# Fitting a minibinder to the helical face of a substrate-binding protein

The binder covers a largely helical surface on its target, a substrate-binding family protein from Pseudomonadota. Methionines, leucines, tyrosines and small residues line this surface, with charged groups around it.

Target sequence: MKQFSDRGLADAGIKLLATGDVTEDDILKDMGDSALGVVTSHHYSAAHPSIVNEKFVEAFKKAYGGQRPNYMAVAAYDGMRILYNALEATNGATGDALLEAMKGQKFECPRGPVEIDAQTRDIVQNVYIRRVEKKDGELYNVEFDALKAVRNPGN

Starting binder, 68 residues: HSRDSAAVFRNKNGEPLLTAEEFDDALDLLIDIVFPDATDPESRRRAAEYFEGGAEIFAEEEGFPRLF

This is the structural model for those sequences.
């Protein structure tokens, strides 16, 4: 396995499973075949096998010149859904009322099931274990296991 | 604000729900929830750009006017 980027991987211990940033889609192409077999954990892969994700990936690629969405893109998309739902439910509330309407929302997102924790307001989401594999000549973080509904450990 | 031209947050029917100031406040709250590590102004501005992109995809899928 090749040395990882300057994302501080060595500081994190074992550390291949702790940060998916090492094999982010936007740098996988530059890593080339030396990335094959790298195992990471992350909340999202563009290769996530669901109809919801496949539609989102297609829409994102259409809008962004064929680029794959990353975690930031999918998290922002899901965030807008949470916000829209809360604003619609409260007819344009702000501040604490808006926050309360965001809490407890649950839905199937491109990254899988997501919930806003009613107590902490943290996002509860899956953590996927992925391996870099080549599909149709392109490298992907292909999921092969999951920790379901993970809450932030610092709470 | 750079986002306040015609950019009032709108529901599926195109009806405005927030003023530009109220939308900026709501976006700050959303950044805090979705991207809790985005604490400096530049990181928060980049997060807002992701929300703008996500909002455009969401609005197109739901068949309502642009949100930004």
């Amino acid at each position: 396995m090749k040395q990882f980027s300057d994302r501080g991987l060595a500081d994190a211990g074992i550390k291949l499973l702790a940060t998916g940033d090492v094999t982010e889609d936007d740098i996988l192409k530059d890593m080339g075949d030396s990335a094959l077999g790298v195992v990471t954990s992350h909340h999202y892969s563009a290769a996530h096998p669901s109809i919801v994700n496949e539609k989102f990936v297609e829409a994102f690629k259409k809008a962004y010149g064929g680029q794959r969405p990353n975690y930031m893109a999918v998290a922002a998309y899901d965030g807008m859904r949470i916000l829209y739902n809360a604003l619609e439910a409260t007819n344009g509330a702000t501040g604490d009322a808006l926050l309360e309407a965001m809490k407890g929302q649950k839905f199937e997102c491109p990254r899988g099931p997501v919930e806003i924790d009613a107590q902490t307001r943290d996002i509860v989401q899956n953590v996927y274990i992925r391996r870099v594999e080549k599909k149709d000549g392109e490298l992907y973080n292909v999921e092969f296991d999951a920790l379901k509904a993970v809450r932030n450990p610092g709470n | 604000h750079s986002r306040d031209s015609a950019a009032v947050f709108r529901n599926k029917n195109g009806e405005p729900l927030l003023t530009a100031e109220e939308f900026d406040d709501a976006l700050d709250l959303l950044i805090d929830i979705v991207f809790p590590d985005a604490t400096d102004p530049e990181s928060r501005r980049r997060a807002a750009e992701y929300f703008e992109g996500g909002a455009e995809i969401f609005a197109e899928e739901e068949g309502f006017p642009r949100l930004f």

The binder meets this face with two helices and their neighbouring loops. Each trial alters the baseline, meaning the best design so far. All structures and binding outcomes here are computed, not measured.

## The two binder helices

Problem: Does A55G, in helix 2, leave the target bound more firmly than the baseline does?

Solution: Yes, binding is predicted to be firmer, and A55G joins the baseline. Alanine rests against target M80, whereas glycine only grazes it. Losing the methyl group may let the binder settle differently: its V8 now reaches target M80, and its E22 hydrogen-bonds to target T94.

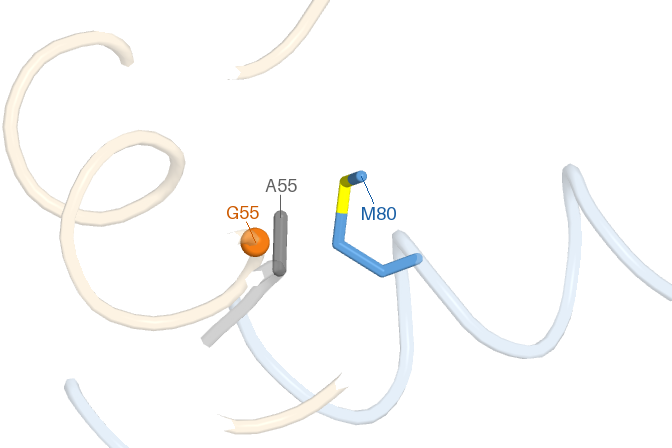
A55G beside target M80, with the old side chain in gray, the new residue in orange and the target in blue. Dashes in these pictures mark polar contacts in a single prediction; the text goes by what most predictions agree on, which may be fewer bonds.

Problem: Would E22Q+A26L, both in helix 1, count as affinity-maturing?

Solution: No, predicted affinity erodes sharply. Q22 loses the glutamate's hydrogen bond to target T94, while position 26 trades target M102 for L83 and L98. Either the missing bond or the added bulk could be responsible.

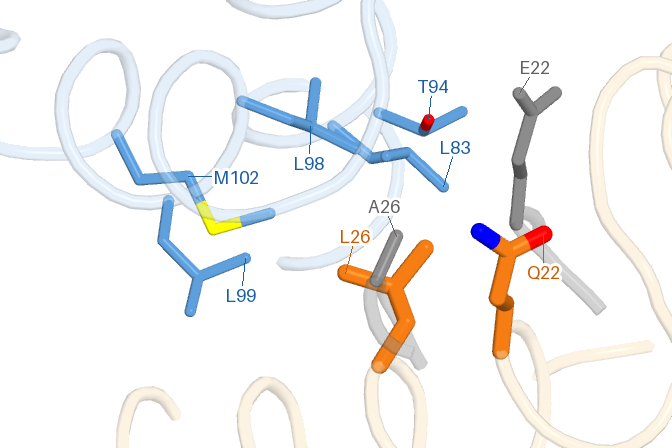
E22Q+A26L with target L83, T94, L98 and M102.

Problem: How does I33F, in helix 1, compare with the baseline in affinity?

Solution: The two match closely in the prediction, so I33 stays. The ring keeps isoleucine's contacts with target I116 and R121 and adds L99 and M102. However, the binder shifts and its F9 leaves target M80 and L83, perhaps cancelling the gain.

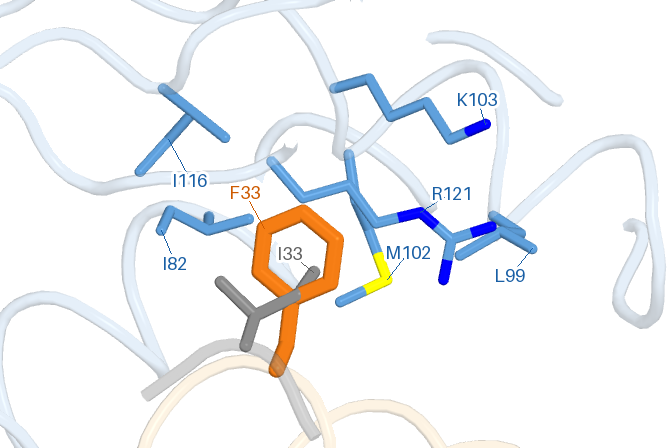
I33F among target L99, M102, I116 and R121.

## The end of helix 2, the tail and helix 1

Problem: Does binding get worse or better with E62S, in helix 2?

Solution: Most likely neither, by the prediction, and E62 stays. Glutamate forms a salt bridge with target R81, while serine has no lasting target contact. The bridge seems to add little, as is common when water competes for the charges.

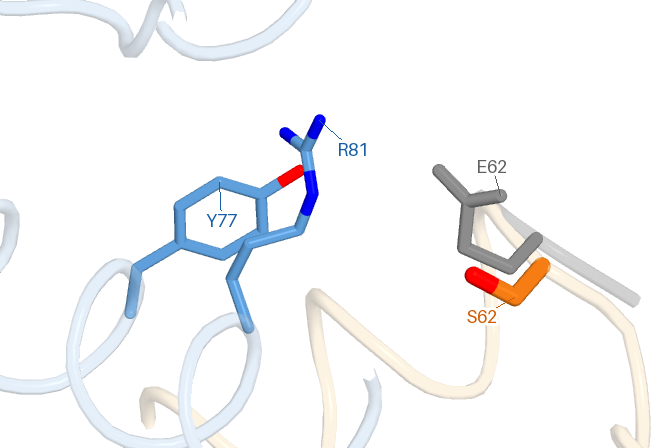
E62S near target Y77 and R81.

Problem: Is the target held more firmly with F64N, in the tail loop?

Solution: No, it is predicted to be held about as firmly, and the baseline stands. Phenylalanine leans on target Y84, and asparagine gives up that contact, which suggests it is dispensable.

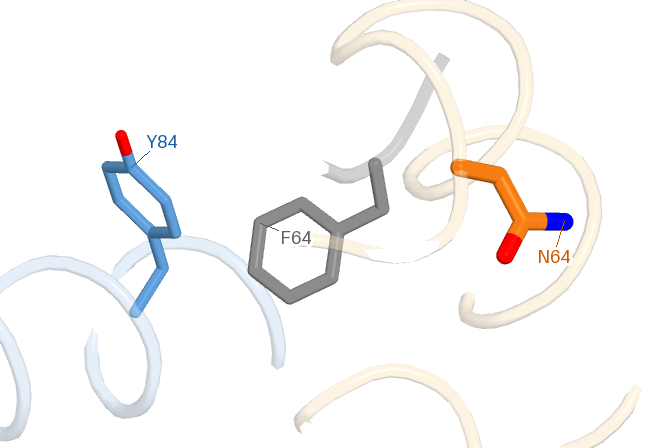
F64N beside target Y84.

Problem: Would A26L+F64L, in helix 1 and the tail, mature affinity?

Solution: No, computed affinity drops steeply. L64 preserves the contact with target Y84, but L26 again exchanges target M102 for L83 and L98, and binder E22 loses its hydrogen bond to target T94. Suspicion falls on A26L, shared with the earlier pair, though neither trial isolates it.

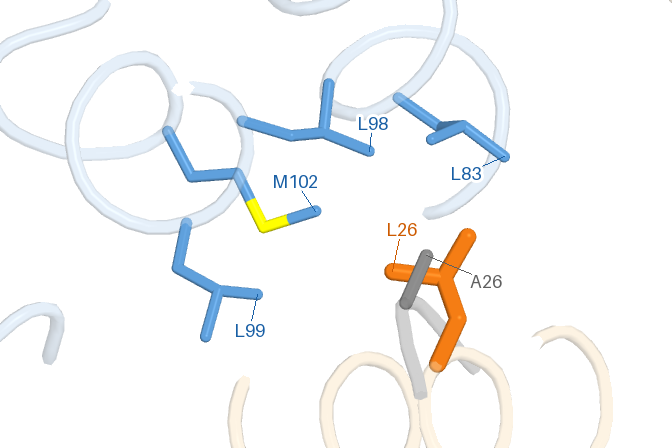
A26L among target L83, L98, L99 and M102.

Problem: How does E61R+P65M, in helix 2 and the tail, measure up to the baseline?

Solution: Its modelled affinity is much the same, and the pair is set aside. Arginine loses glutamate's hydrogen bond to target Y77 but lies against that residue, keeps A59 and reaches K55, possibly an even trade. Neither residue at binder position 65 engages the target consistently.

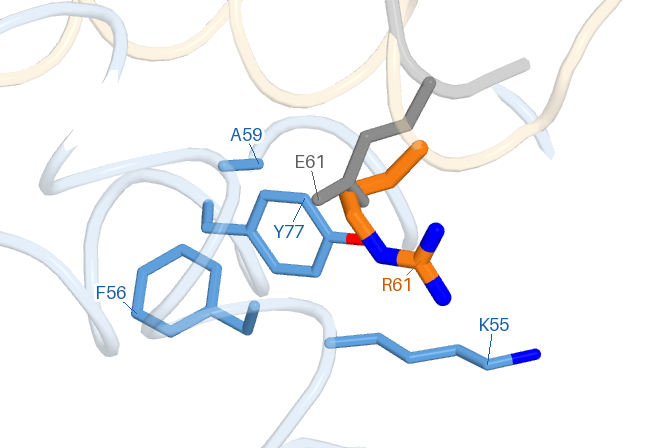
E61R with target K55, A59 and Y77.

Problem: Is binding worse or better with I33W, in helix 1?

Solution: Much worse, the prediction says. Tryptophan retains target I116 and R121 and adds M102 and K103, but binder L30 loses target L83 and binder V34 loses target G79. Since phenylalanine is tolerated here, the larger double ring may be what displaces these neighbours.

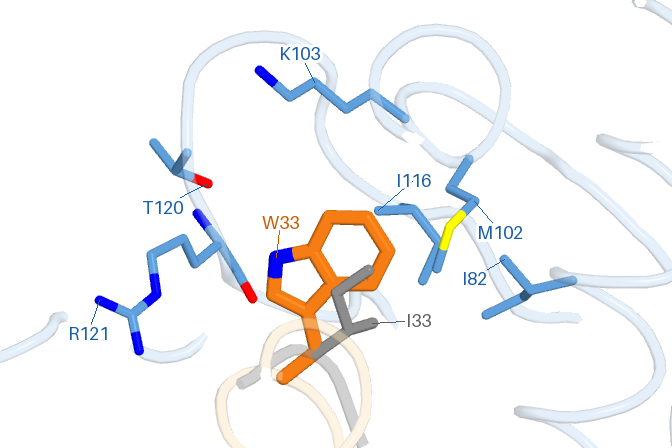
I33W among target M102, K103, I116 and R121.

Problem: Does L67Q, in the tail, give a firmer hold on the target?

Solution: No, the expected hold is about as firm, and L67 stays. Leucine touches target Y84 and glutamine lets go. Binder F68 moves onto that tyrosine, which may compensate.

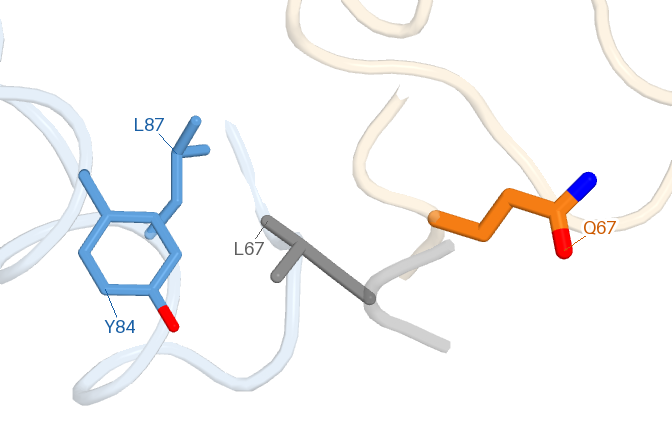
L67Q near target Y84 and L87.

## The hydrophobic centre and its flanking loops

Problem: Would L18A+F35K, in the loops either side of helix 1, be affinity-maturing?

Solution: No, predicted affinity erodes severely. In the baseline, L18 touches target T94 and F35 covers target M72, A75 and A76. The variant cannot be placed reliably, so its contacts are unknown. A charge facing that nonpolar patch is a plausible cause, but shortening L18 may also matter.

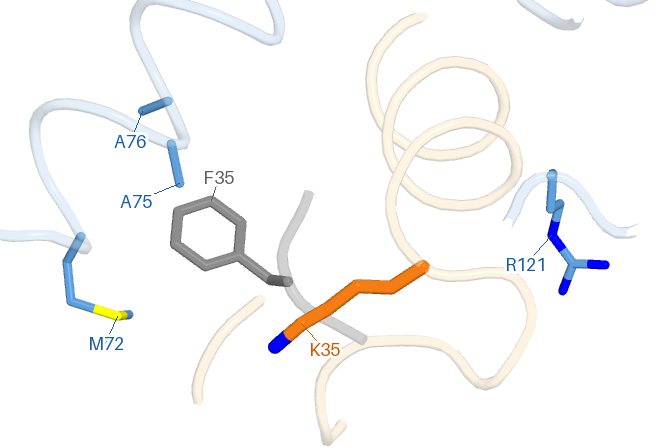
F35K near target M72, A75 and A76, with the variant laid onto the earlier design's pose.

Problem: Where does F9Y, in the loop before helix 1, stand against the baseline?

Solution: It is about level in computed affinity, so F9 stays. Both rings contact target M80, L83, Y84 and L87. Tyrosine adds a hydrogen bond to the backbone of target M80, which may only repay the cost of taking its hydroxyl out of water.

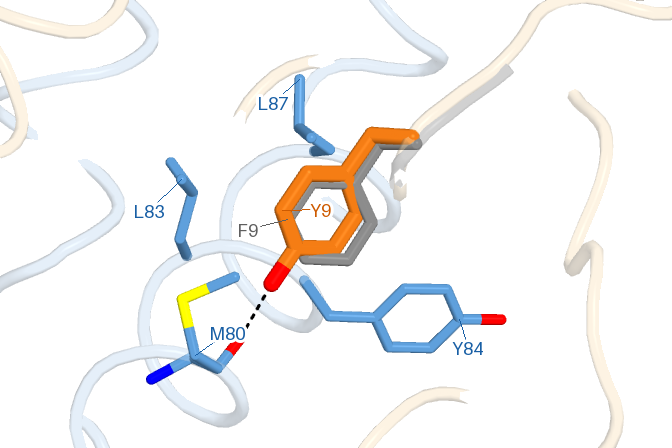
F9Y among target M80, L83, Y84 and L87.

Problem: Does L30F, in helix 1, make binding worse or better?

Solution: Far worse, according to the prediction. Leucine nestles among target G79, I82, L83 and M102, while the phenylalanine variant yields no trustworthy bound arrangement. The space probably cannot accommodate a larger, rigid ring.

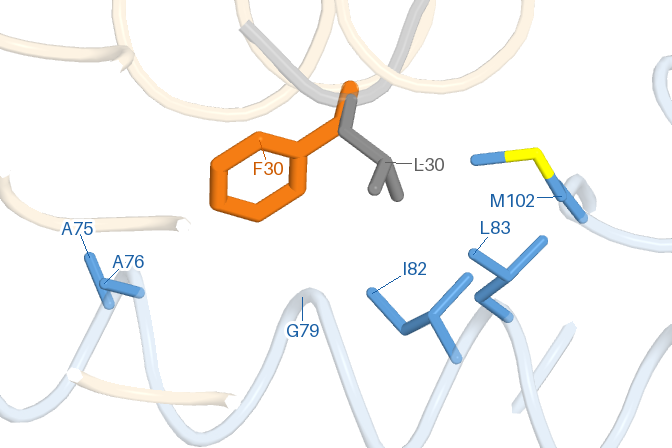
L30F with target G79, I82, L83 and M102.

Problem: Does F9N+L18I, both in the loop before helix 1, leave the target more firmly bound?

Solution: No, it is modelled as far less firmly bound. N9 abandons the ring's contacts with target M80, L83, Y84 and L87, while I18 still touches target T94 as leucine does. Losing the ring looks the likelier cause, although the changes are not tested separately.

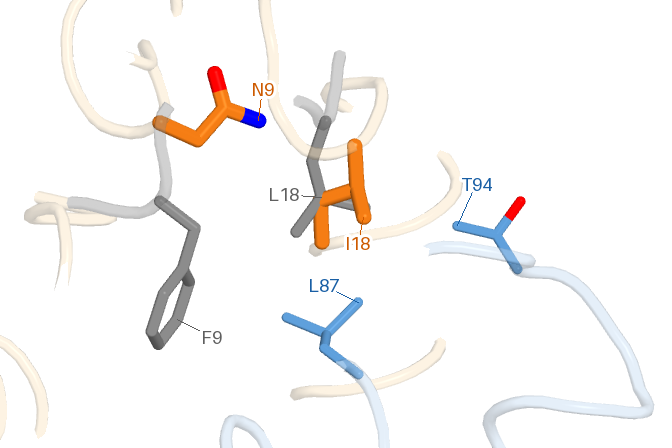
F9N+L18I near target L87 and T94, with the old binder laid onto the new pose.

Problem: Does F58D+F64L, in helix 2 and the tail, mature affinity?

Solution: No, expected affinity falls a long way. F58 spans target Y77, M80, R81 and Y84, whereas aspartate finds no stable partner. Position 64 moves from target Y84 to K55 and F56, and binder E62 loses its salt bridge. Replacing a broad ring with a short, charged group may unseat this region, though F64L could contribute.

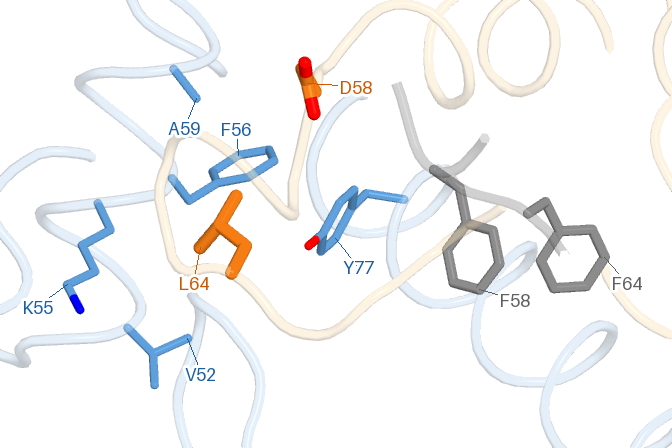
F58D+F64L near target K55, F56 and Y77, with the old binder laid onto the new pose.

Problem: How does A26F, in helix 1, compare with the baseline?

Solution: It falls short in predicted affinity. The ring meets target L98 in place of alanine's M102, while binder E22 and D32 lose packing against target T94 and R121, respectively. Together with the leucine variants, this suggests that bulk here disturbs the seating of helix 1.

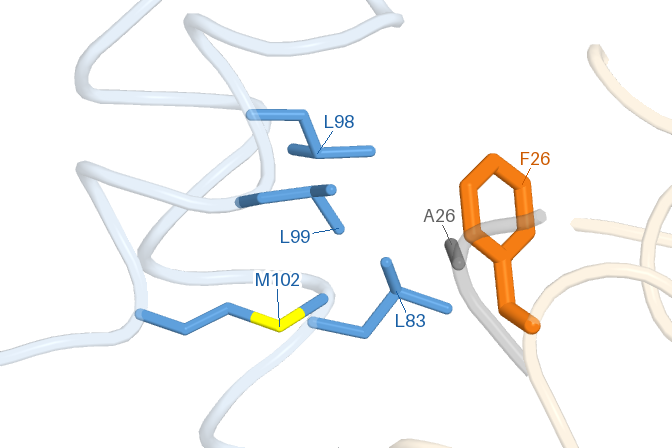
A26F among target L83, L98, L99 and M102.

Problem: Does binding get worse or better with I33L+F64Y, in helix 1 and the tail?

Solution: Better, by the prediction, and both changes join the baseline. Position 33 switches from target I116 and R121 to M102. Binder Y64 keeps the contact with target Y84 and adds packing and a hydrogen bond to E88. The hydroxyl, leucine's different branching, or both could explain the gain.

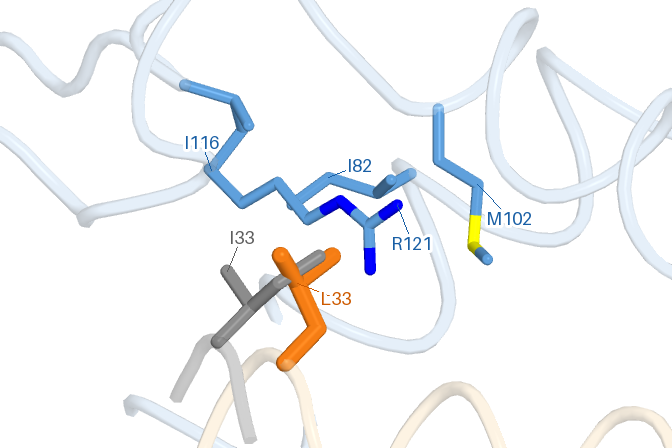
I33L with target I82, M102, I116 and R121.

## The whole interface

The best design is A55G+I33L+F64Y. It is predicted to bind far better than the starting binder, with a confidently modelled interface.

Final sequence: HSRDSAAVFRNKNGEPLLTAEEFDDALDLLIDLVFPDATDPESRRRAAEYFEGGGEIFAEEEGYPRLF

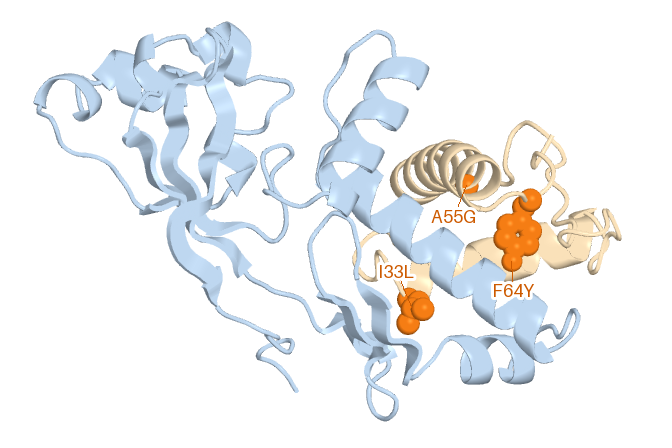
The final complex, with the target in pale blue, the binder in pale orange and the side chains changed by A55G+I33L+F64Y as orange spheres.

The predictions favor nonpolar cover for the target helix that carries M72, M80 and L87. On the binder, that means leucine at 30, phenylalanine or tyrosine at 9, and probably phenylalanine at 35 and 58, where the evidence comes from paired changes. They also favor small residues at two helical positions, alanine at 26 and glycine at 55, and leucine at 33 together with tyrosine at 64. Binder positions 61, 62, 65 and 67 tolerate the replacements tried.

The predictions argue against added bulk at binder positions 26 and 30, tryptophan at 33 and, less certainly, trading the rings at 9, 35 or 58 for small polar or charged side chains. On this surface, they reward a side chain that fits its space more than one that simply touches more of the target.